The surface that this nanobody covers is a mixed one: faces of several helices, a short stretch of strand and a few loops, with oily side chains set among positively charged ones. It belongs to the large ribosomal subunit protein uL13 from Picrophilus torridus, a protein that forms part of the ribosome. Both the structures and the binding effects described here are computed by a model that judges the interface; nothing has been measured.

Target sequence: MIYIDASNHIYGRLSSYVAKKLLNGESITIVNASKVVITGRKEFIIDKFNNLRNTGSIRKGPYYPKTADRILKRSIGDMLPKKKTHGMEALKRCMVYANVPKSLENKNFERIESAMNKKVTGFITLGEISKILGETYE

Starting nanobody sequence: QVQLQESGGGLVQAGGSLRLSCAASGNIDGIKKMGWYRQAPGKEREFVAGIGLYRTYYADSVKGRFTISRDNAKNTVYLQMNSLKPEDTAVYYCAAKDYDTFRDYWGQGTQVTVSS

Predicted complex (target, then binder):
């Protein structure tokens, strides 16, 4: 079991790292998904997420999620072999939480250096995006 | 910024083959998915094929005839189009999705014309 604190990790880089580990047979628990970042101009990023919510899914499947944990888990799932049994089983071994649940407060969480955000400006968190989509996070 | 450069379009007789190429350059570290869309005159742009980290995707209309592949050393994606039909006539656009910025990038398009 790998425990990851996703704070200040770049959305795409963290997702690809996790997908690779799941395909290698690992089980992963991610906390603080609300503090994952997307880099770039906030208004562009907000517009992309609003369009995904408002127009319905262009992809086959459920409506686009609006909570940070489900947004991150969907990104991880997009990187897995969706139609293969091992891809579906791999995603089941991944647990994602928006914050740190009380039951996990005593765990030693890793940070993935290659996925860490190193910019001081020009990013938005999944938590901030989720608030715009109509969810409440603290 | 990401730039996408398409090549390989042209005129071919029905039943023939073409191979499209799309080279990606610039800030490509965040690109995790690339693919092809097409737009016929008077129609909307439609998905053709895509390639992610661990899977490929095909529209039902091209399954078994088209094959998408990637050369990671050249940052180039290929679309091998076999058994071409006149209804495959369209401008073919390369697309890339950056998962660091959540942005989509598009090439300029390359014309594919399939004659009877």

Residues are numbered sequentially along each chain. In the starting model, the binder's CDR3 does much of the work. Its Tyr99 pairs backbone to backbone with the target's Gly12, Asp100 sits by Ile10, Arg13 and Thr39, and Phe102 rests among Tyr11, Lys48, Phe49 and Leu52. CDR2 reaches the loop around the target's Pro81, while Lys32 in CDR1 lies on Met79. Each step below is compared with the reference, the best design so far.

What does one extra carbon do at binder position 100? The change is D100E. Asp100 forms a salt bridge with the target's Arg13, touches Ile10 and makes backbone hydrogen bonds to Thr39. The longer residue is predicted to weaken binding by a large margin, so the reference stays. The model cannot place Glu100 reliably. Since the charge is unchanged, the added length is the likely problem.

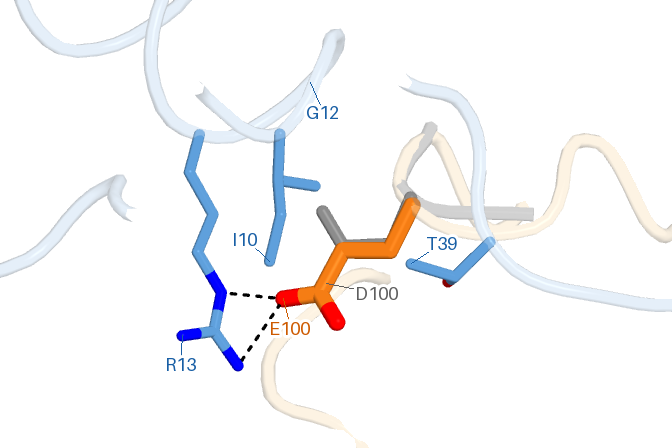
Close-up of D100E, with the old side chain in gray, the new one in orange and the target's Ile10, Gly12, Arg13 and Thr39 in blue. Dashes in these pictures mark polar contacts in a single prediction; the text counts only contacts that most of the models share.

Can a bigger aromatic ring serve in CDR2? The change is Y54W, at a tyrosine that lies against the target's Leu23 and Pro81. It is expected to hurt, and severely; Tyr54 is kept. No trustworthy position emerges for the tryptophan, but its greater bulk may be hard to fit here.

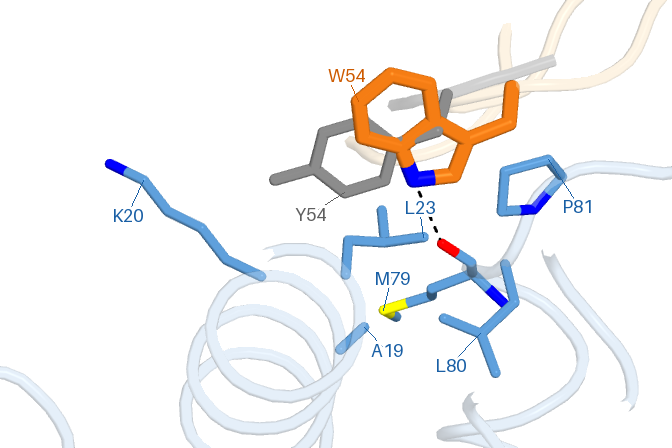
Close-up of Y54W near the target's Ala19, Lys20, Leu23, Met79, Leu80 and Pro81.

What if position 100 becomes aromatic? D100F replaces the same aspartate, with its salt bridge to the target's Arg13 and its contact with Ile10. The variant is expected to be a far weaker binder, and the reference is unchanged. Its new contacts are uncertain. A plausible reason is that phenylalanine is both bulky and unable to hydrogen-bond through its side chain.

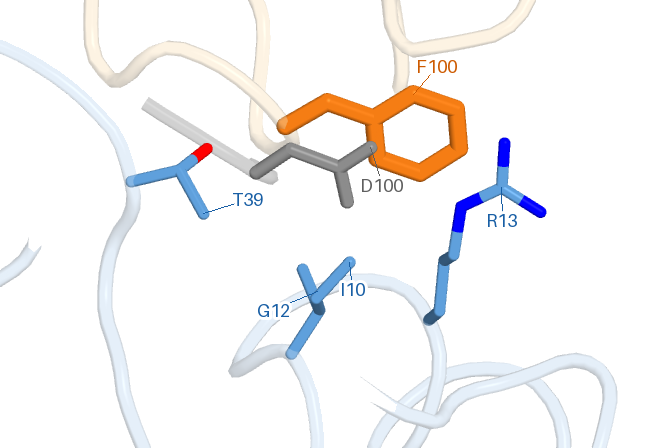
Close-up of D100F near the target's Ile10, Gly12, Arg13 and Thr39.

What follows when three CDR3 neighbors change together: Y99F, T101V and F102A? Tyr99 touches the target's Met79 as well as pairing with Gly12, Thr101 touches Thr39, and Phe102 fills the space by Tyr11, Lys48, Phe49 and Leu52. Together the changes are predicted to weaken binding, so none is carried forward. The new contacts are not resolved with confidence. Losing the aromatic surface of Phe102 may contribute, but the three effects cannot be separated.

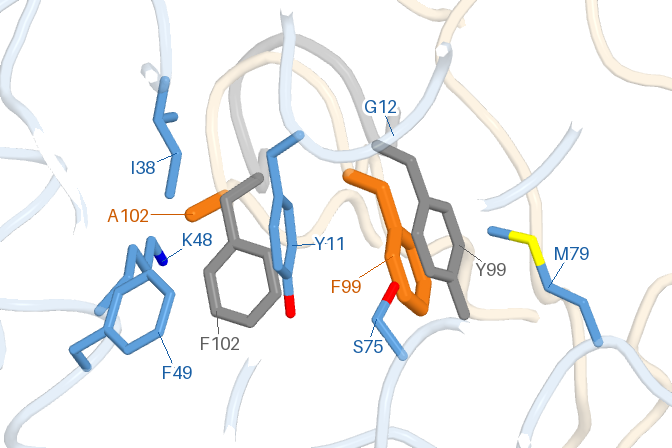
Close-up of F102A and Y99F near the target's Tyr11, Gly12, Ile38, Lys48, Phe49, Ser75 and Met79.

Would a small, uncharged polar residue suit position 100? The change is D100T, again replacing the aspartate that bonds with the target's Arg13 and Thr39. Binding is predicted to weaken, though by less than with glutamate or phenylalanine, and Asp100 remains. The model offers no dependable view of the threonine. Its hydroxyl probably cannot stand in for the carboxylate it replaces.

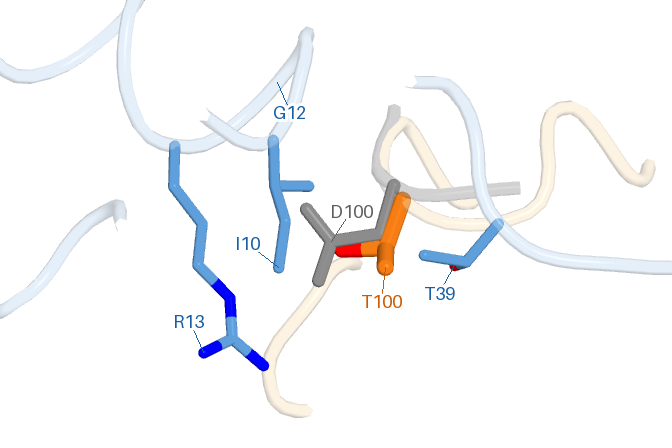
Close-up of D100T, laid onto the earlier design's pose, near the target's Ile10, Gly12, Arg13 and Thr39.

Does CDR1 need a long side chain at position 32? K32N shortens the lysine that lies along the target's Met79. This step is expected to hurt, so Lys32 stays. Where Asn32 settles is unclear. It has less hydrocarbon to lay against the methionine, which probably counts against it.

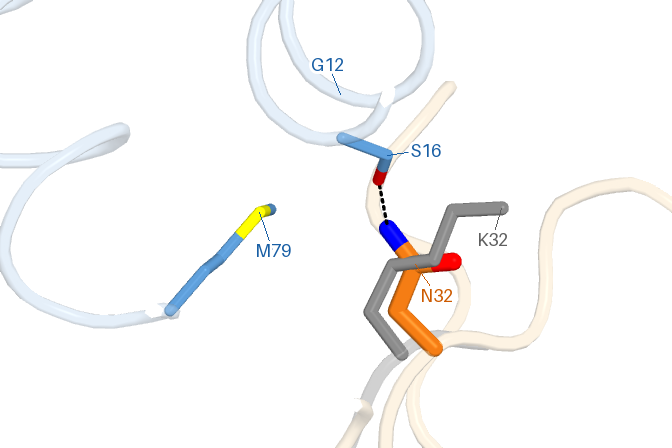
Close-up of K32N near the target's Gly12, Ser16 and Met79.

Is there room for a ring at position 101? T101H enlarges a small residue that rests on the target's Thr39. The histidine variant is expected to be a weaker binder, and the reference keeps Thr101. Its contacts cannot be read with confidence, though the larger side chain may fit poorly beside the strand.

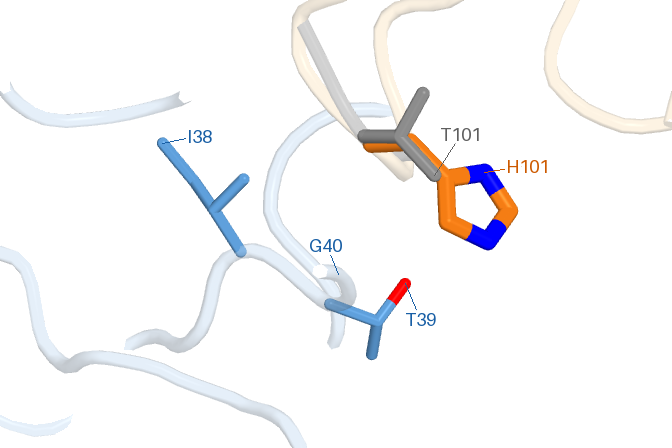
Close-up of T101H near the target's Ile38, Thr39 and Gly40.

What happens when a positive charge in CDR2 becomes negative? The change is R55E. Arg55 touches the target's Pro81 and Lys82. The swap is predicted to strengthen binding, and Glu55 enters the reference. It still touches Pro81, and its side chain now hydrogen-bonds to the backbone of Lys82. Elsewhere, the binder's Lys33 gains a hydrogen bond to the backbone of the target's Asp78, which Tyr99 now touches too. A negative charge probably sits more comfortably than a positive one near Lys82 and Lys83.

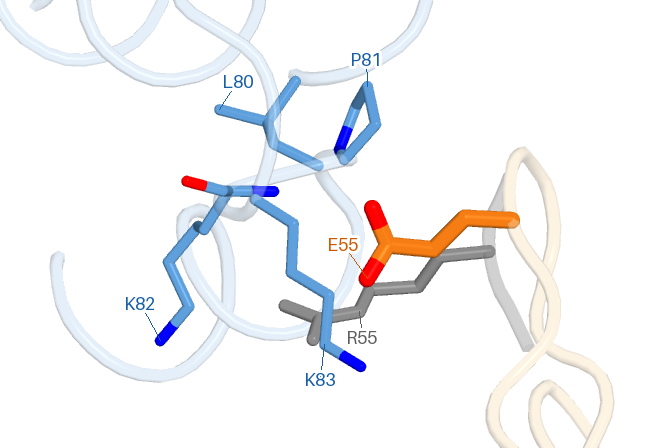
Close-up of R55E near the target's Leu80, Pro81, Lys82 and Lys83.

With Glu55 in place, how does Y54W fare? Tyr54 still lies against the target's Leu23 and Pro81. Once more the tryptophan is expected to hurt badly, and the reference holds. Its placement is again too uncertain to interpret. The new neighbor at position 55 evidently does not make the larger ring acceptable to the model.

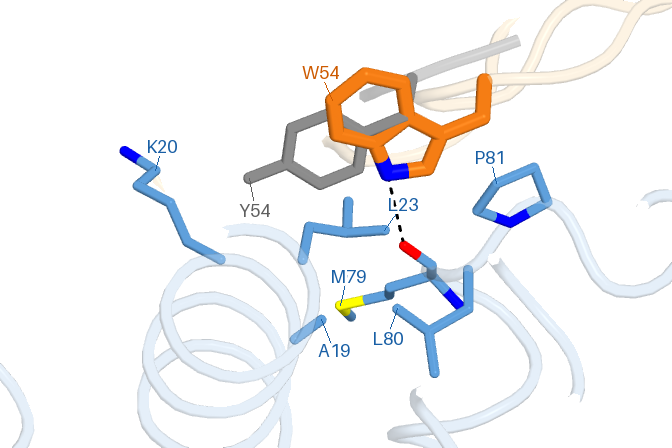
Close-up of Y54W near the target's Ala19, Lys20, Leu23, Met79, Leu80 and Pro81.

What if the acid at position 55 is one carbon shorter? E55D alters the residue that touches the target's Pro81 and hydrogen-bonds to the backbone of Lys82. The shorter acid is expected to help, and Asp55 joins the reference. It keeps the contact with Pro81 but loses the hydrogen bond, so the contacts do not explain the gain. The negative charge near the lysines, at least, is retained.

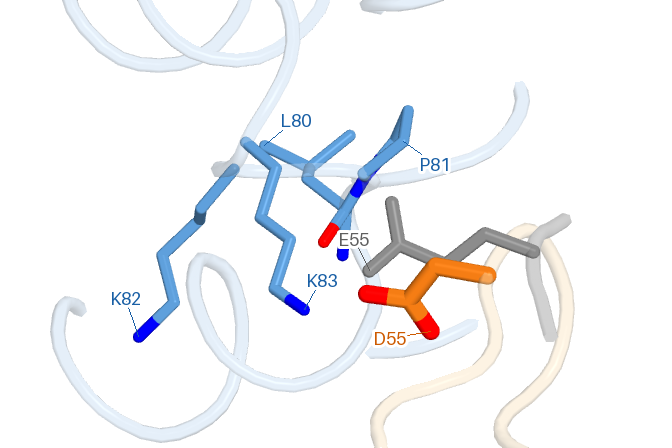
Close-up of E55D near the target's Leu80, Pro81, Lys82 and Lys83.

What do Y54W, D55E and F102W do as a set? In the reference, Tyr54 touches the target's Leu23 and Pro81, Asp55 touches Pro81, and Phe102 meets Tyr11, Ile38, Lys48, Phe49 and Leu52. The set is predicted to weaken binding, and all three changes are dropped. Yet Trp54 adds contact with Leu80 and a side-chain hydrogen bond to the backbone of Met79, Glu55 bonds to the backbone of Lys82 and Lys83, and Trp102 trades Leu52 for Ile71. The binder's Lys33 does lose its hydrogen bond to the backbone of Asp78, which may matter, but no single change can be blamed.

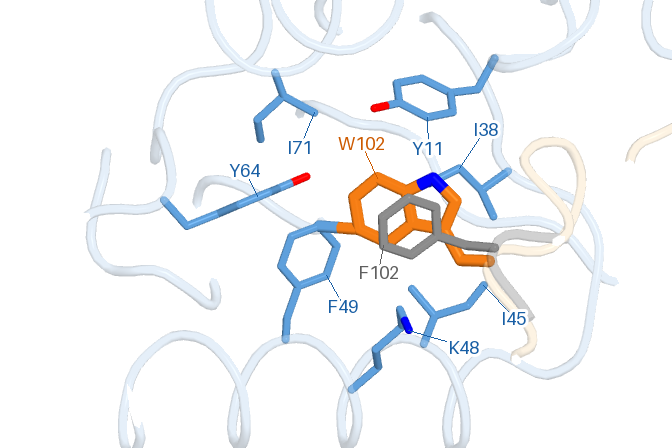
Close-up of F102W near the target's Tyr11, Ile38, Ile45, Lys48, Phe49, Tyr64 and Ile71.

And Y54W alone, now beside Asp55? The tyrosine being replaced touches the target's Leu23 and Pro81. The result is predicted to be a far weaker binder, so Tyr54 stays. Trp54 touches Leu23, Leu80 and Pro81 and bonds to the backbone of Met79, while the binder's Thr101 regains contact with Thr39. Against these gains, Tyr99 loses a hydrogen bond to the target's Asp78. That loss may contribute, but the contacts do not fully explain so large a drop.

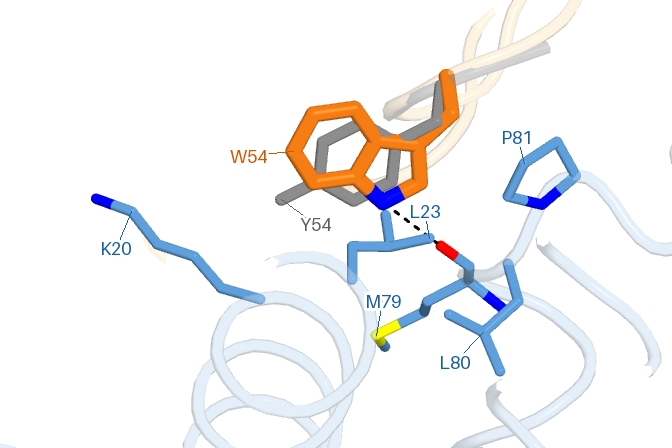
Close-up of Y54W near the target's Lys20, Leu23, Met79, Leu80 and Pro81.

Could an oily side chain work at position 100? D100L removes an aspartate whose side chain, in the current reference, also hydrogen-bonds to the backbone of the target's Arg13, beyond the salt bridge and the Thr39 bonds. Leucine is expected to hurt a great deal, and the reference is kept. The model gives no clear account of its contacts. Having no polar group in its side chain, leucine cannot replace those hydrogen bonds.

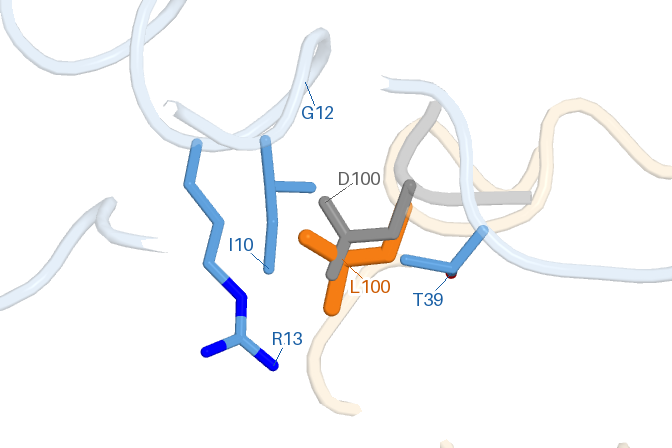
Close-up of D100L, laid onto the earlier design's pose, near the target's Ile10, Gly12, Arg13 and Thr39.

What if D100N, F102W and D104Q arrive together? Asp100 holds the target's Arg13 and Thr39, Phe102 sits among Tyr11, Ile38, Lys48, Phe49 and Leu52, and Asp104 has formed a salt bridge with Lys48. The trio is predicted to strengthen binding, and all three changes enter the reference. Asn100 hydrogen-bonds through its side chain to the backbone of Gly12 and Arg13 and keeps the Thr39 bonds. Trp102 now reaches Tyr64, Ile71 and Ile129, while Gln104 has no lasting contact. The binder's Asp29 takes up a salt bridge with Arg13, and Lys32 touches Ser16. The wider aromatic surface of Trp102 may help, but this step cannot divide the credit.

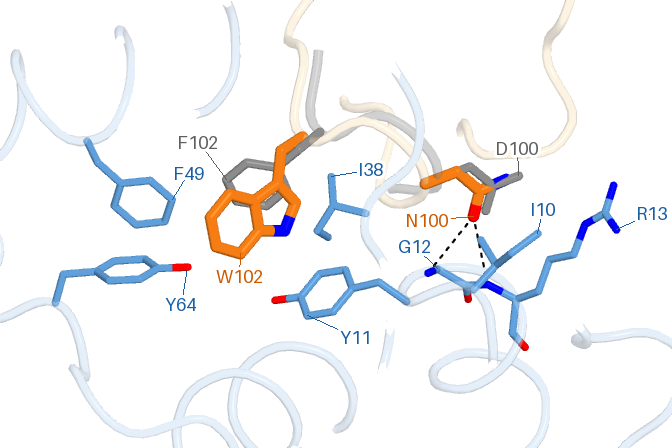
Close-up of F102W and D100N near the target's Ile10, Tyr11, Gly12, Arg13, Ile38, Phe49 and Tyr64.

How much do T101S, R103E and Q104E matter? Thr101 touches the target's Thr39, Arg103 only grazes Phe44, and Gln104 makes no stable contact. Together they are expected to make almost no difference, and the reference is left as it is. Ser101 has light contact with Ile38, Thr39, Gly40 and Ile45; Glu103 skims Gly40, Arg41 and Phe44; Glu104 touches nothing consistently. Such weak contacts fit a neutral result, although opposing effects could also cancel.

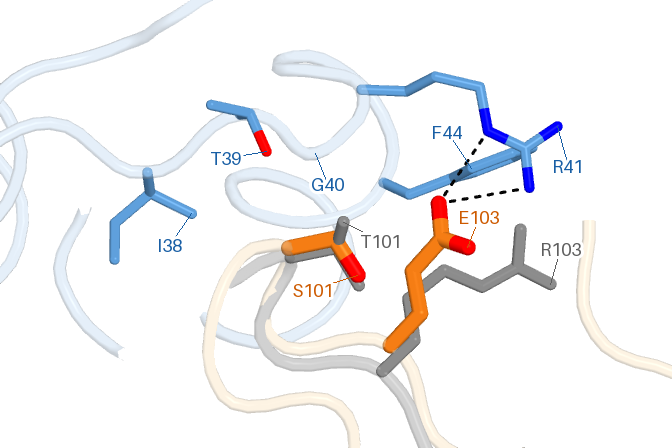
Close-up of T101S and R103E near the target's Ile38, Thr39, Gly40, Arg41 and Phe44.

What does position 100 contribute on its own? N100D restores aspartate and leaves the rest of the reference alone. Asn100 touches the target's Ile10 and bonds to the backbone of Gly12 and Arg13, besides its Thr39 bonds. Going back is predicted to weaken binding greatly, so Asn100 stays. Asp100 recovers the salt bridge with Arg13 but loses the bond to Gly12; Asp29 no longer touches Arg13, and Trp102 leaves Ile129. In this setting, the uncharged amide appears to suit the site better than the acid.

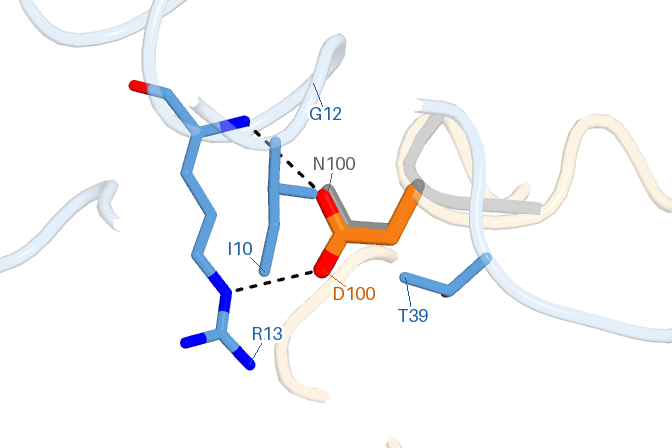
Close-up of N100D near the target's Ile10, Gly12, Arg13 and Thr39.

Finally, what if D29Q, K33R and W102R are made at once? Asp29 forms a salt bridge with the target's Arg13, Lys33 bonds to the backbone of Asp78, and Trp102 covers Tyr11, Ile38, Lys48, Phe49, Tyr64, Ile71 and Ile129. The combination is expected to be a much weaker binder, and none of it is adopted. The rearranged contacts are not modelled reliably. Placing a positive charge in an oily area near Lys48 is a likely handicap, but the three changes are not separated.

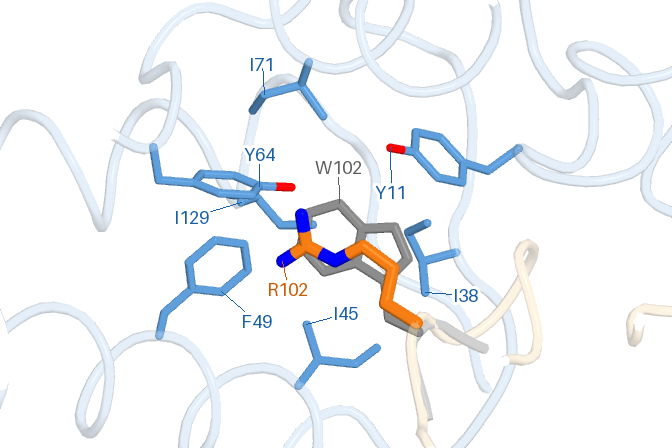
Close-up of W102R, laid onto the earlier design's pose, near the target's Tyr11, Ile38, Ile45, Phe49, Tyr64, Ile71 and Ile129.

The best design overall is therefore the reference carrying R55D, D100N, F102W and D104Q. It is predicted to bind far more strongly than the starting nanobody, with moderate confidence in its modelled interface.

Final nanobody sequence: QVQLQESGGGLVQAGGSLRLSCAASGNIDGIKKMGWYRQAPGKEREFVAGIGLYDTYYADSVKGRFTISRDNAKNTVYLQMNSLKPEDTAVYYCAAKDYNTWRQYWGQGTQVTVSS

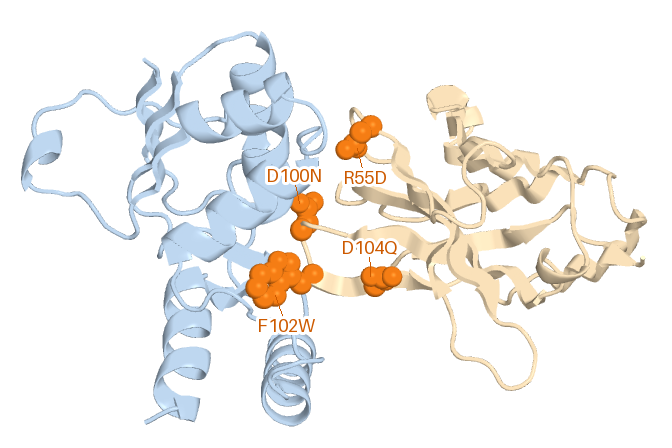
The whole final complex, with the target in pale blue, the binder in pale orange and the side chains that differ from the start as orange spheres.

What, then, does this target want from a binder? The predictions favor a compact residue at position 100 that can hydrogen-bond to the backbone around the target's Gly12 and Arg13. Asparagine does best, aspartate is second, and glutamate, phenylalanine, leucine and threonine all fall behind. At position 102 they lean toward a broad aromatic side chain for the pocket lined by Tyr11, Ile38, Phe49, Tyr64 and Ile71; tryptophan looks promising there, but it was never tested alone. Position 54 calls for tyrosine against Leu23 and Pro81, since tryptophan fails each time it is tried alone, even with added contacts. Near Lys82 and Lys83, position 55 favors a short acid over arginine. Position 32 prefers lysine's length over asparagine, and position 101 a small residue over histidine. Asp29 facing Arg13, and Lys33 and Tyr99 facing Asp78, look worth keeping, though no step tests any of them alone. What to avoid is extra bulk at 54, 100 or 101, a positive charge at 55, and probably one at 102 as well.